# Nanobody substitutions against an SRPBCC domain protein

The target is an SRPBCC domain-containing protein from Prosthecochloris.

Target sequence: MKEIRTGITIHAPRDRVWEVLTDFSRYGEWNPLIPSVTGELAVGNRLQIHIRFPLLPAMPLETVVASLVPEEQFSWRGRLVSGQVAEGVHFFELRPESDNETTFVNRELFGGVATATMIWPLQQALAEGYRRMNRALKEYIESGSCFL

Starting nanobody, numbered sequentially along the chain: EVQLLESGGGLVQAGDSLRLSCAASGRTISEYSMGWFRQAPGKEREFVAAISPDGGSTYYADSVKGRFTISRDNAKNTVYLQMNSLKPEDTAIYYCAATLIDLLGGPMEPDEVVYWGQGTQVTVSS

Predicted starting complex, target first:
Amino acid sequence: MKEIRTGITIHAPRDRVWEVLTDFSRYGEWNPLIPSVTGELAVGNRLQIHIRFPLLPAMPLETVVASLVPEEQFSWRGRLVSGQVAEGVHFFELRPESDNETTFVNRELFGGVATATMIWPLQQALAEGYRRMNRALKEYIESGSCFL
Amino acid sequence: EVQLLESGGGLVQAGDSLRLSCAASGRTISEYSMGWFRQAPGKEREFVAAISPDGGSTYYADSVKGRFTISRDNAKNTVYLQMNSLKPEDTAIYYCAATLIDLLGGPMEPDEVVYWGQGTQVTVSS
Repeated sequence: MKEIRTGITIHAPRDRVWEVLTDFSRYGEWNPLIPSVTGELAVGNRLQIHIRFPLLPAMPLETVVASLVPEEQFSWRGRLVSGQVAEGVHFFELRPESDNETTFVNRELFGGVATATMIWPLQQALAEGYRRMNRALKEYIESGSCFL
Repeated sequence: EVQLLESGGGLVQAGDSLRLSCAASGRTISEYSMGWFRQAPGKEREFVAAISPDGGSTYYADSVKGRFTISRDNAKNTVYLQMNSLKPEDTAIYYCAATLIDLLGGPMEPDEVVYWGQGTQVTVSS
């Protein structure tokens, strides 16, 4: 099993970060990695997403919500379309640091032997994609753009 | 939660060596990428060096490359910065830093640091 983990500290309360993170209808305003998400965030539900990693083709992907703990984390499971089955679970987690400071953890666990082999040469591009999302979320919230 | 405490700073002459330590408490640093930043008077905090959780990858600012070496001892929960051939331009407060980013691809960014140390002063006289 292979993990790619990133994170960033956002100067905002956890509930504010959660509200932005779970409002899929506005992802196109700020999220360079995941410009669209369609579906309802509830365990077992299917979500249709578009994902755009650096140096990789943009692609549609169907995911299934795997976990949801309000204001703490949610995750979804997805499969990459290839010549081999590739599977990952993507976690979006919030750690409260103080009343106005939240750490956002953006990480993915890749399963299967074929998945690990396929991901190894791509891991820097995947990590950069997650980092771009993290910075965009921080900027969107801290600039006040999320209120517009 | 994680507290980072730097030590080993002081006053030295140009050309001398100095070793900084960063002792962590509250949680193990084995899951974190660790780094050093510095801030000279009147300047912004700048990246110095970073090391991946397992020590397999290191990155240095161009200004210190070849002179400074970052290392870690996860068993002692400690990060080191060996500073050789010190110059007056190295005078700064040096800060230990931790980030959740496990795959270092380059310099650590300040806005991705989740824990900062309080800093230790290094002064290099000419």

All structures here are modeled, so every effect on binding is a prediction rather than a measurement.

## 1. Leu104 to Phe

The first candidate changes Leu104, a residue in the binder's CDR3 that only grazes target Gln124, to Phe. The predicted effect is strongly negative, and no reliable complex emerges. So light a contact explains little, though a rigid ring may not fit where leucine does.

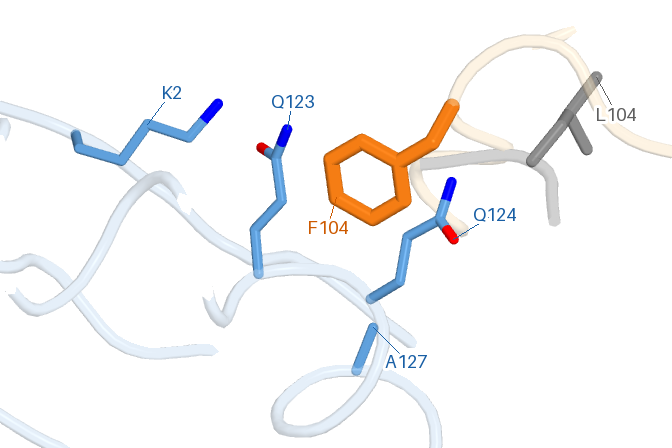
Leu104 to Phe near target Gln123, Gln124 and Ala127, with the old side chain gray, the new one orange and target residues blue. Only one of the repeated predictions is pictured each time, with dashes for its possible hydrogen bonds; the text counts only contacts that most of the models share.

## 2. Val113 to Ser

Binder Val113, also in CDR3, brushes target Thr9 and here becomes Ser. Computed binding drops sharply, leaving the binder without a dependable placement. Valine's branched, nonpolar side chain may support the loop itself, a role that target contacts would not reveal.

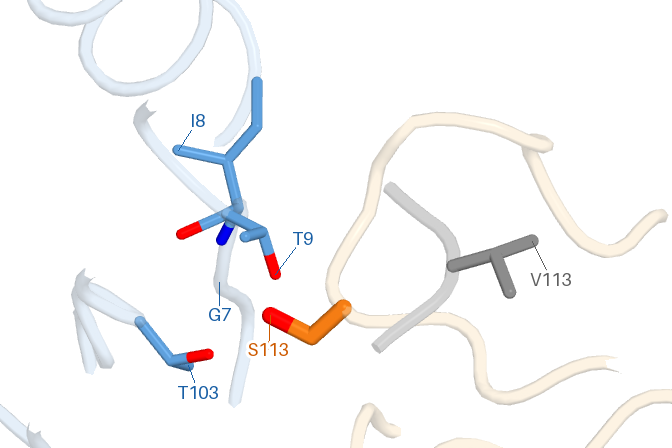
Val113 to Ser beside target Gly7, Ile8 and Thr9.

## 3. Glu109 to Leu

This substitution removes an acid from CDR3, where Glu109 makes only glancing contact with Arg131 on a target helix. It is heavily disfavored by the calculation, and the docking becomes uncertain. A negative charge may be useful near this arginine even without a steady salt bridge.

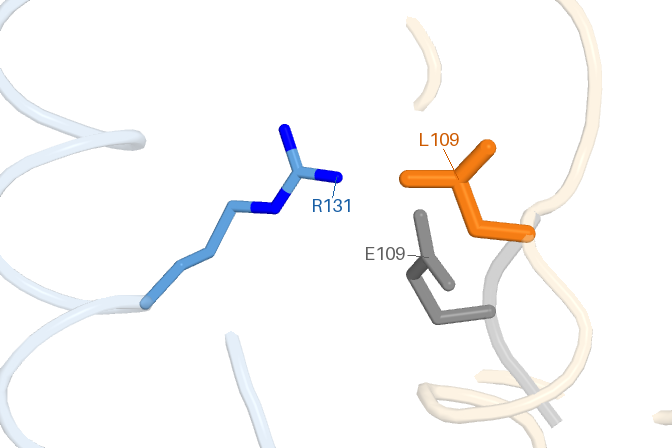
Glu109 to Leu near target Arg131.

## 4. Asp102 to Gln

Binder Asp102 lies along a target strand, resting against Arg5 and hydrogen-bonding to its backbone through both main chain and side chain. It also sits near the like charge of target Glu3. Gln is predicted to be tolerated, with no real gain, so the starting design stays. The amide bonds to the Glu3 backbone, but the Arg5 contacts disappear, and their loss may cancel the relief from repulsion.

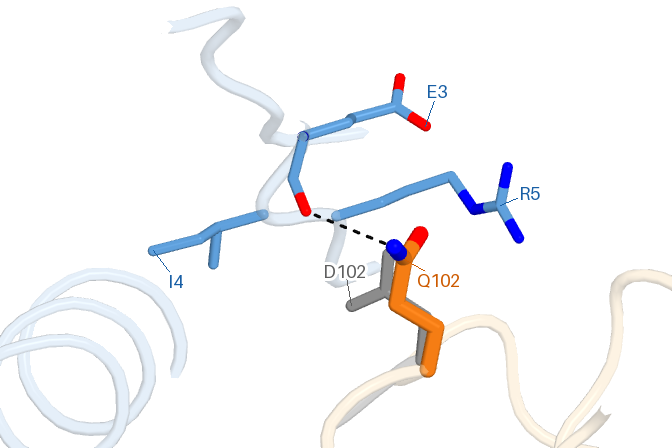
Asp102 to Gln along target Glu3, Ile4 and Arg5.

## 5. Ile101 to Leu

In CDR3, Ile101 touches both Thr6 on the target's strand and Arg131 on its helix. With Leu in its place, computed binding goes down. Leucine keeps those partners, but binder Leu103 loses target Ile4 and Gln123, while binder Leu104 picks up Ile4. Moving the side-chain branch seems to shift the neighboring loop.

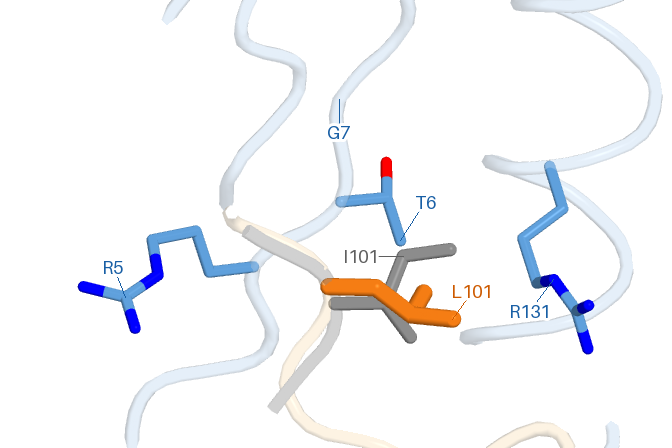
Ile101 to Leu near target Thr6 and Arg131.

## 6. Glu31 to Tyr and Asp111 to Phe

Two binder acids become aromatic together: Glu31 in CDR1, which makes a backbone hydrogen bond to target Arg5, and Asp111 in CDR3, which leans on target Lys138. The pair is predicted to be very damaging, and the model cannot settle on a complex. Added bulk or lost charge near these basic residues could be responsible, and neither substitution can be blamed alone.

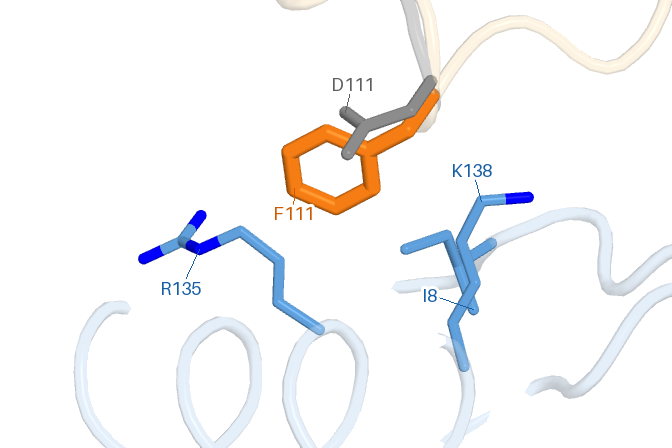
Asp111 to Phe, overlaid on the earlier design's pose, near target Ile8, Arg135 and Lys138.

## 7. Glu112 to His

Binder Glu112 lies against target Ile8 and forms salt bridges with Arg131 and Arg135 on the helix. The calculation strongly disfavors His and gives no trustworthy arrangement of the chains. A mostly neutral imidazole cannot replace a carboxylate between arginines, so lost charge pairing is the likely cause.

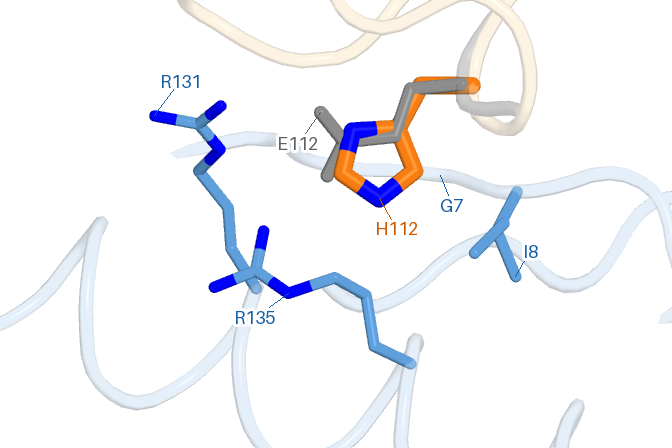
Glu112 to His, superposed on the earlier design's pose, near target Ile8, Arg131 and Arg135.

## 8. Gly106 to Tyr

Gly106 in CDR3 has no consistent contact with the target, and this candidate gives it a tyrosine side chain. The predicted effect is positive, making this the best design so far.

Tyr106 lies against target Glu128 and Arg131 and hydrogen-bonds to the Gln124 backbone. Binder Leu104 and Pro107 gain backbone hydrogen bonds to target Gln124 and Arg131, respectively. Binder Ile101 lets go of Arg131, and Leu103 of target Ile4, but the new hold on the helix apparently outweighs those losses.

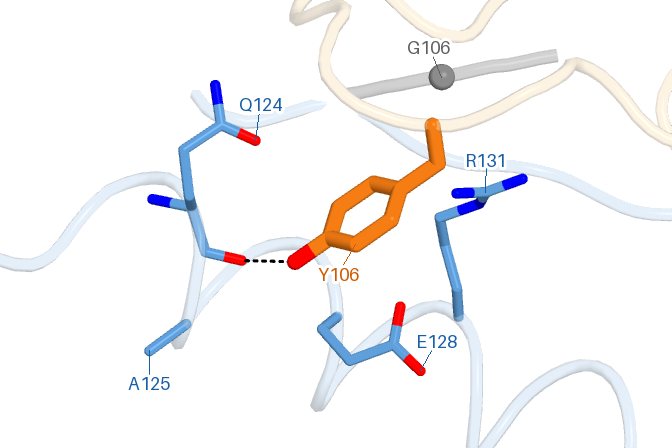
Gly106 to Tyr beside target Gln124, Glu128 and Arg131.

## 9. Leu104 to Met and Gly105 to Ala

With Tyr106 carried forward, two adjacent CDR3 residues change. Leu104 now bonds to target Gln124 through its backbone, while Gly105 just skims that residue. Computed binding falls steeply, and no convincing pose remains. The turn may need leucine's shape, glycine's backbone freedom, or both.

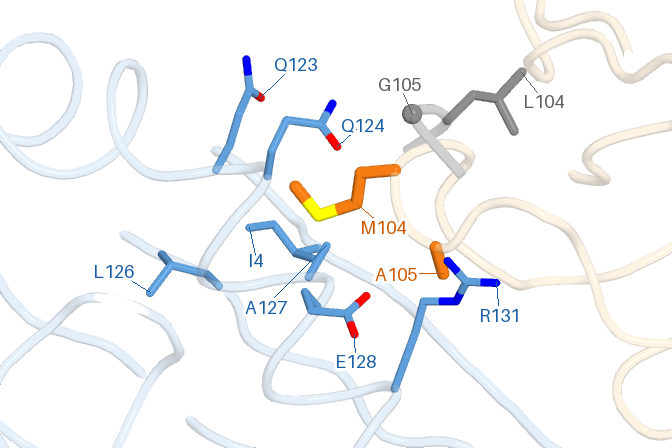
Leu104 to Met and Gly105 to Ala, laid onto the earlier design's pose, near target Gln123, Gln124 and Ala127.

## 10. Glu31 to Asp and Asp111 to Glu

Both substitutions preserve charge and alter length. Binder Glu31 has its backbone bond to target Arg5, while Asp111 now touches target Ile8 and Lys138 and pairs backbones with Thr9. The predicted effect is markedly negative. Yet both new residues keep those contacts. Binder Pro107 loses its bond to target Arg131 and binder Val114 gains contact with target Thr103, changes that hardly explain so large a drop.

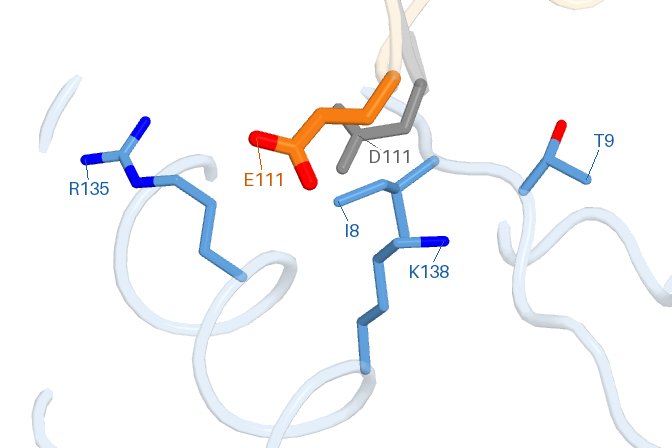
Asp111 to Glu near target Ile8, Thr9 and Lys138.

## 11. Tyr106 to Gly and Pro107 to Ala

Binder Tyr106, which engages target Gln124, Glu128 and Arg131, returns to Gly. Pro107, whose backbone bonds to Arg131, becomes Ala. The combination is predicted to be severely damaging, with no well-defined complex. Losing the ring's contacts probably contributes, and removing proline may further loosen the loop, though the effects are not separated.

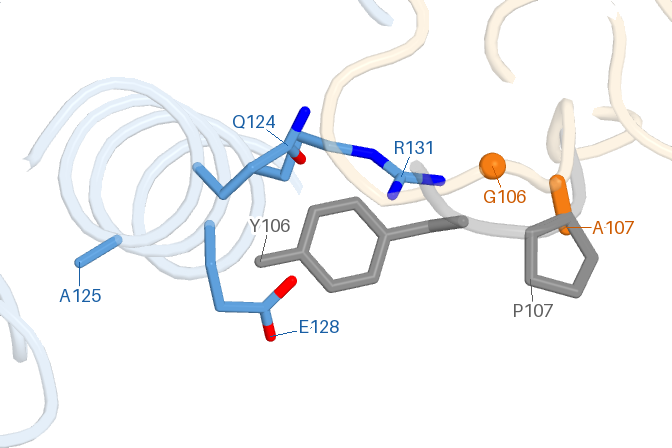
Tyr106 to Gly and Pro107 to Ala, overlaid on the earlier design's pose, beside target Gln124, Glu128 and Arg131.

## 12. Tyr106 to Phe

Here binder Tyr106 loses only its hydroxyl, the group able to hydrogen-bond to the target's Gln124 backbone. Computed binding goes down a long way. Phe still meets target Arg131 but loses Gln124 and Glu128, and binder Leu103 and Pro107 also lose helix contacts. New salt bridges from binder Asp111 and Glu112 to target Arg135 do not compensate. The hydroxyl appears to help seat this stretch of loop.

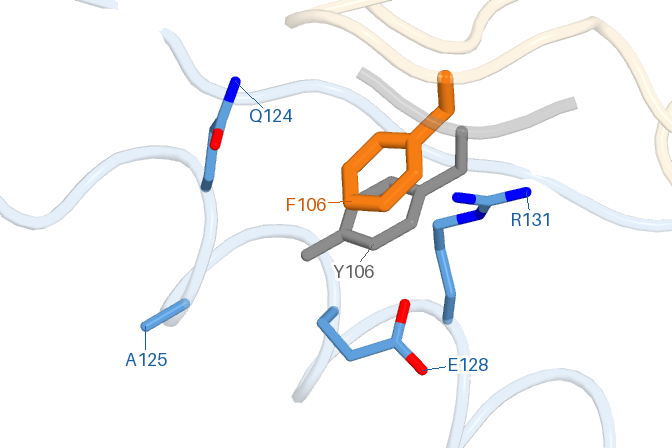
Tyr106 to Phe near target Gln124, Glu128 and Arg131.

## 13. Asp102 to Asn

Binder Asp102, still bonded to target Arg5 and close to the acidic Glu3, becomes an amide of nearly the same shape. This is favored by the calculation, and Asn102 joins Tyr106 in the best design so far.

Asn retains the Arg5 contacts, adds a hydrogen bond to the Glu3 backbone and removes the like-charge pairing. Gln also removed the charge but gave up Arg5, which suggests that length matters as much as neutrality.

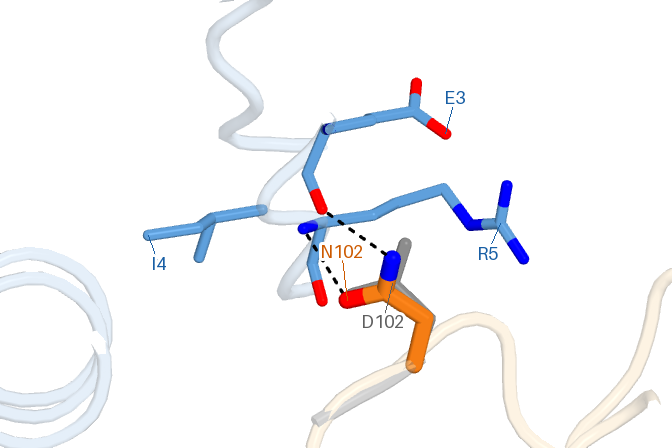
Asp102 to Asn along target Glu3, Ile4 and Arg5.

## 14. Asn102 to Gly and Leu103 to Phe

This candidate strips the side chain from binder Asn102, which engages target Glu3 and Arg5, and enlarges Leu103, which contacts target Ile4 and Gln123. The calculation disfavors it by a wide margin. Gly keeps only the backbone pairing with Arg5, while Phe leaves Ile4 and lies against Gln123 and Gln124. Either change could weaken the grip on the strand.

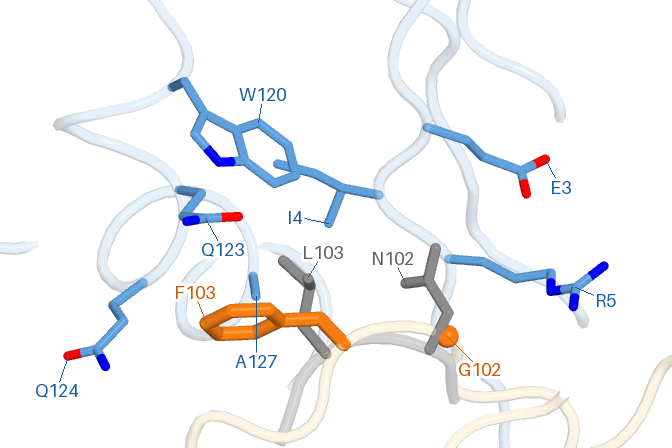
Asn102 to Gly and Leu103 to Phe among target Glu3, Ile4, Arg5, Gln123 and Gln124.

## 15. Ile101 to Asn and Val114 to Ile

At this stage binder Ile101 rests on target Thr6, and binder Val114 on target Thr103. Replacing them with Asn and Ile is predicted to be advantageous, and both enter the best design so far.

Asn101 keeps Thr6 and adds a hydrogen bond to the target's Gly7 backbone, while Ile114 meets target Ile8. Binder Leu100 trades target Arg95 for Gly7, Glu112 regains its Arg135 salt bridge, and Asp111 releases Ile8 and Thr9. An amide suits exposed strand backbone, and isoleucine suits a nonpolar neighbor, but the credit belongs to the pair.

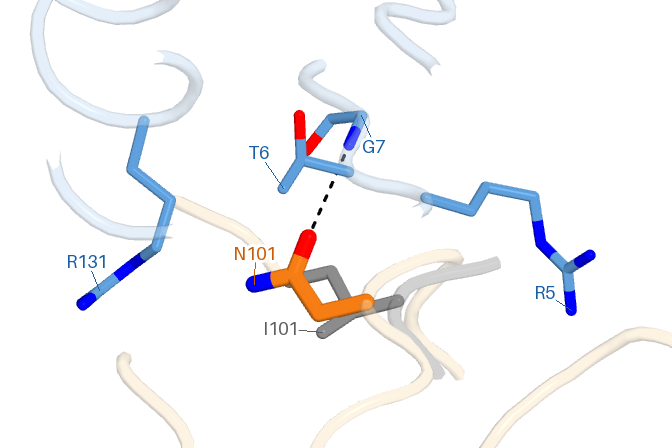
Ile101 to Asn beside target Thr6 and Gly7.

## 16. Asp111 to Lys

Binder Asp111, now only lightly touching target Ile8 and Arg135, has its charge reversed. Computed binding is essentially unchanged, and Asp is retained. Lys merely grazes Ile8, so the position seems peripheral in this design. That does not settle its role in the earlier double substitutions, when it was more engaged.

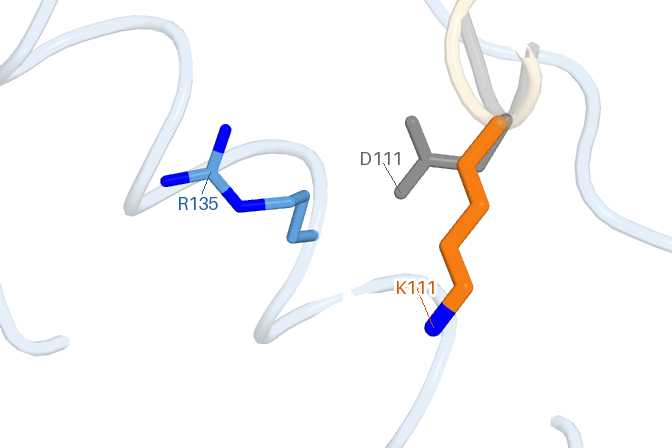
Asp111 to Lys near target Arg135.

## 17. Leu103 to Ala

Binder Leu103 spans Ile4 on the target's strand and Gln123 on its helix. Trimming it to Ala has a negative predicted effect. Alanine makes only faint contact with target Gln123, Gln124 and Ala127. Binder Glu31, Leu100 and Ile114 also lose contacts as Asp111 re-engages, suggesting that leucine both fills this space and positions the binder.

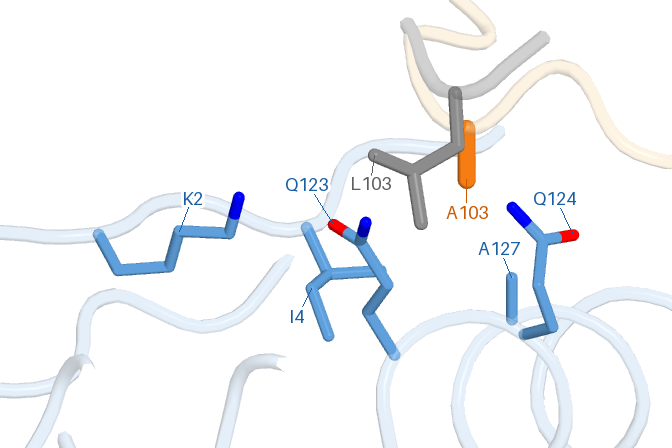
Leu103 to Ala near target Ile4, Gln123 and Ala127.

## 18. Glu112 to Ile

Binder Glu112, salt-bridged to target Arg131 and Arg135, is exchanged for a hydrophobic residue. The calculation disfavors the change. Ile scarcely reaches target Gly7 and Arg135, although binder Glu109 picks up a salt bridge to Arg135 that may soften the loss. As with His, the missing carboxylate is the likely problem.

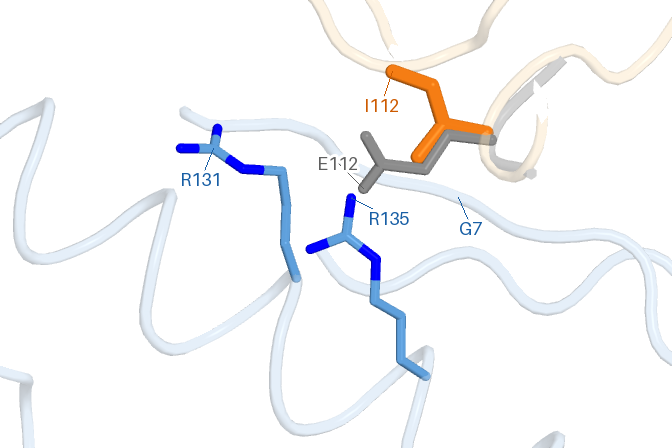
Glu112 to Ile near target Gly7, Arg131 and Arg135.

## What the predictions favor

The best design overall is candidate 15, carrying Ile101 to Asn, Asp102 to Asn, Gly106 to Tyr and Val114 to Ile. Its predicted binding is far better than the start's, and its interface is modeled with confidence.

Final sequence: EVQLLESGGGLVQAGDSLRLSCAASGRTISEYSMGWFRQAPGKEREFVAAISPDGGSTYYADSVKGRFTISRDNAKNTVYLQMNSLKPEDTAIYYCAATLNNLLGYPMEPDEVIYWGQGTQVTVSS

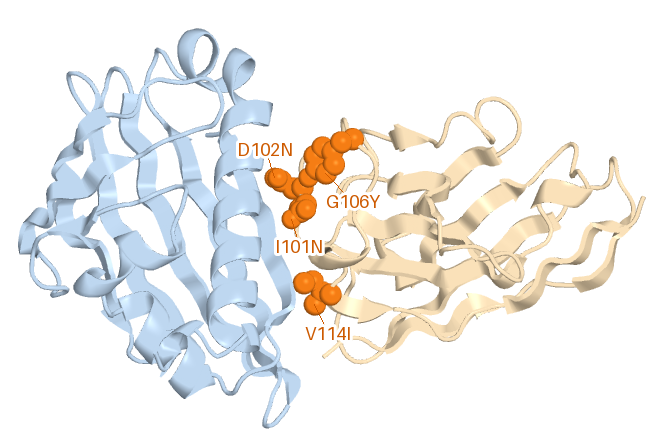
The final complex, with the target pale blue, the binder pale orange and side chains that differ from the start as orange spheres.

Along the target strand from Glu3 to Ile8, the predictions favor backbone hydrogen bonding and close-fitting side chains. Binder Leu100 lies against Arg5 and Gly7, and position 102 does best with a short, neutral amide. Asn101 and Ile114 are supported as a pair. Leucine at 103 links strand to helix. Nearby, binder Glu31 and Tyr32 engage target Arg95, and binder Tyr115 bonds to target Glu97.

On the helix, the predictions favor an acid at binder position 112 for Arg131 and Arg135, and tyrosine at 106. Tyr106 retains only its Arg131 contact in the final model, but Phe fared much worse when tried.

The calculations argue against removing the acids at binder positions 109 and 112, shrinking Leu103, or disturbing the turn from Leu104 to Pro107. Even lightly contacting residues such as binder Leu104 and Val113 deserve caution, perhaps because they hold CDR3 in shape.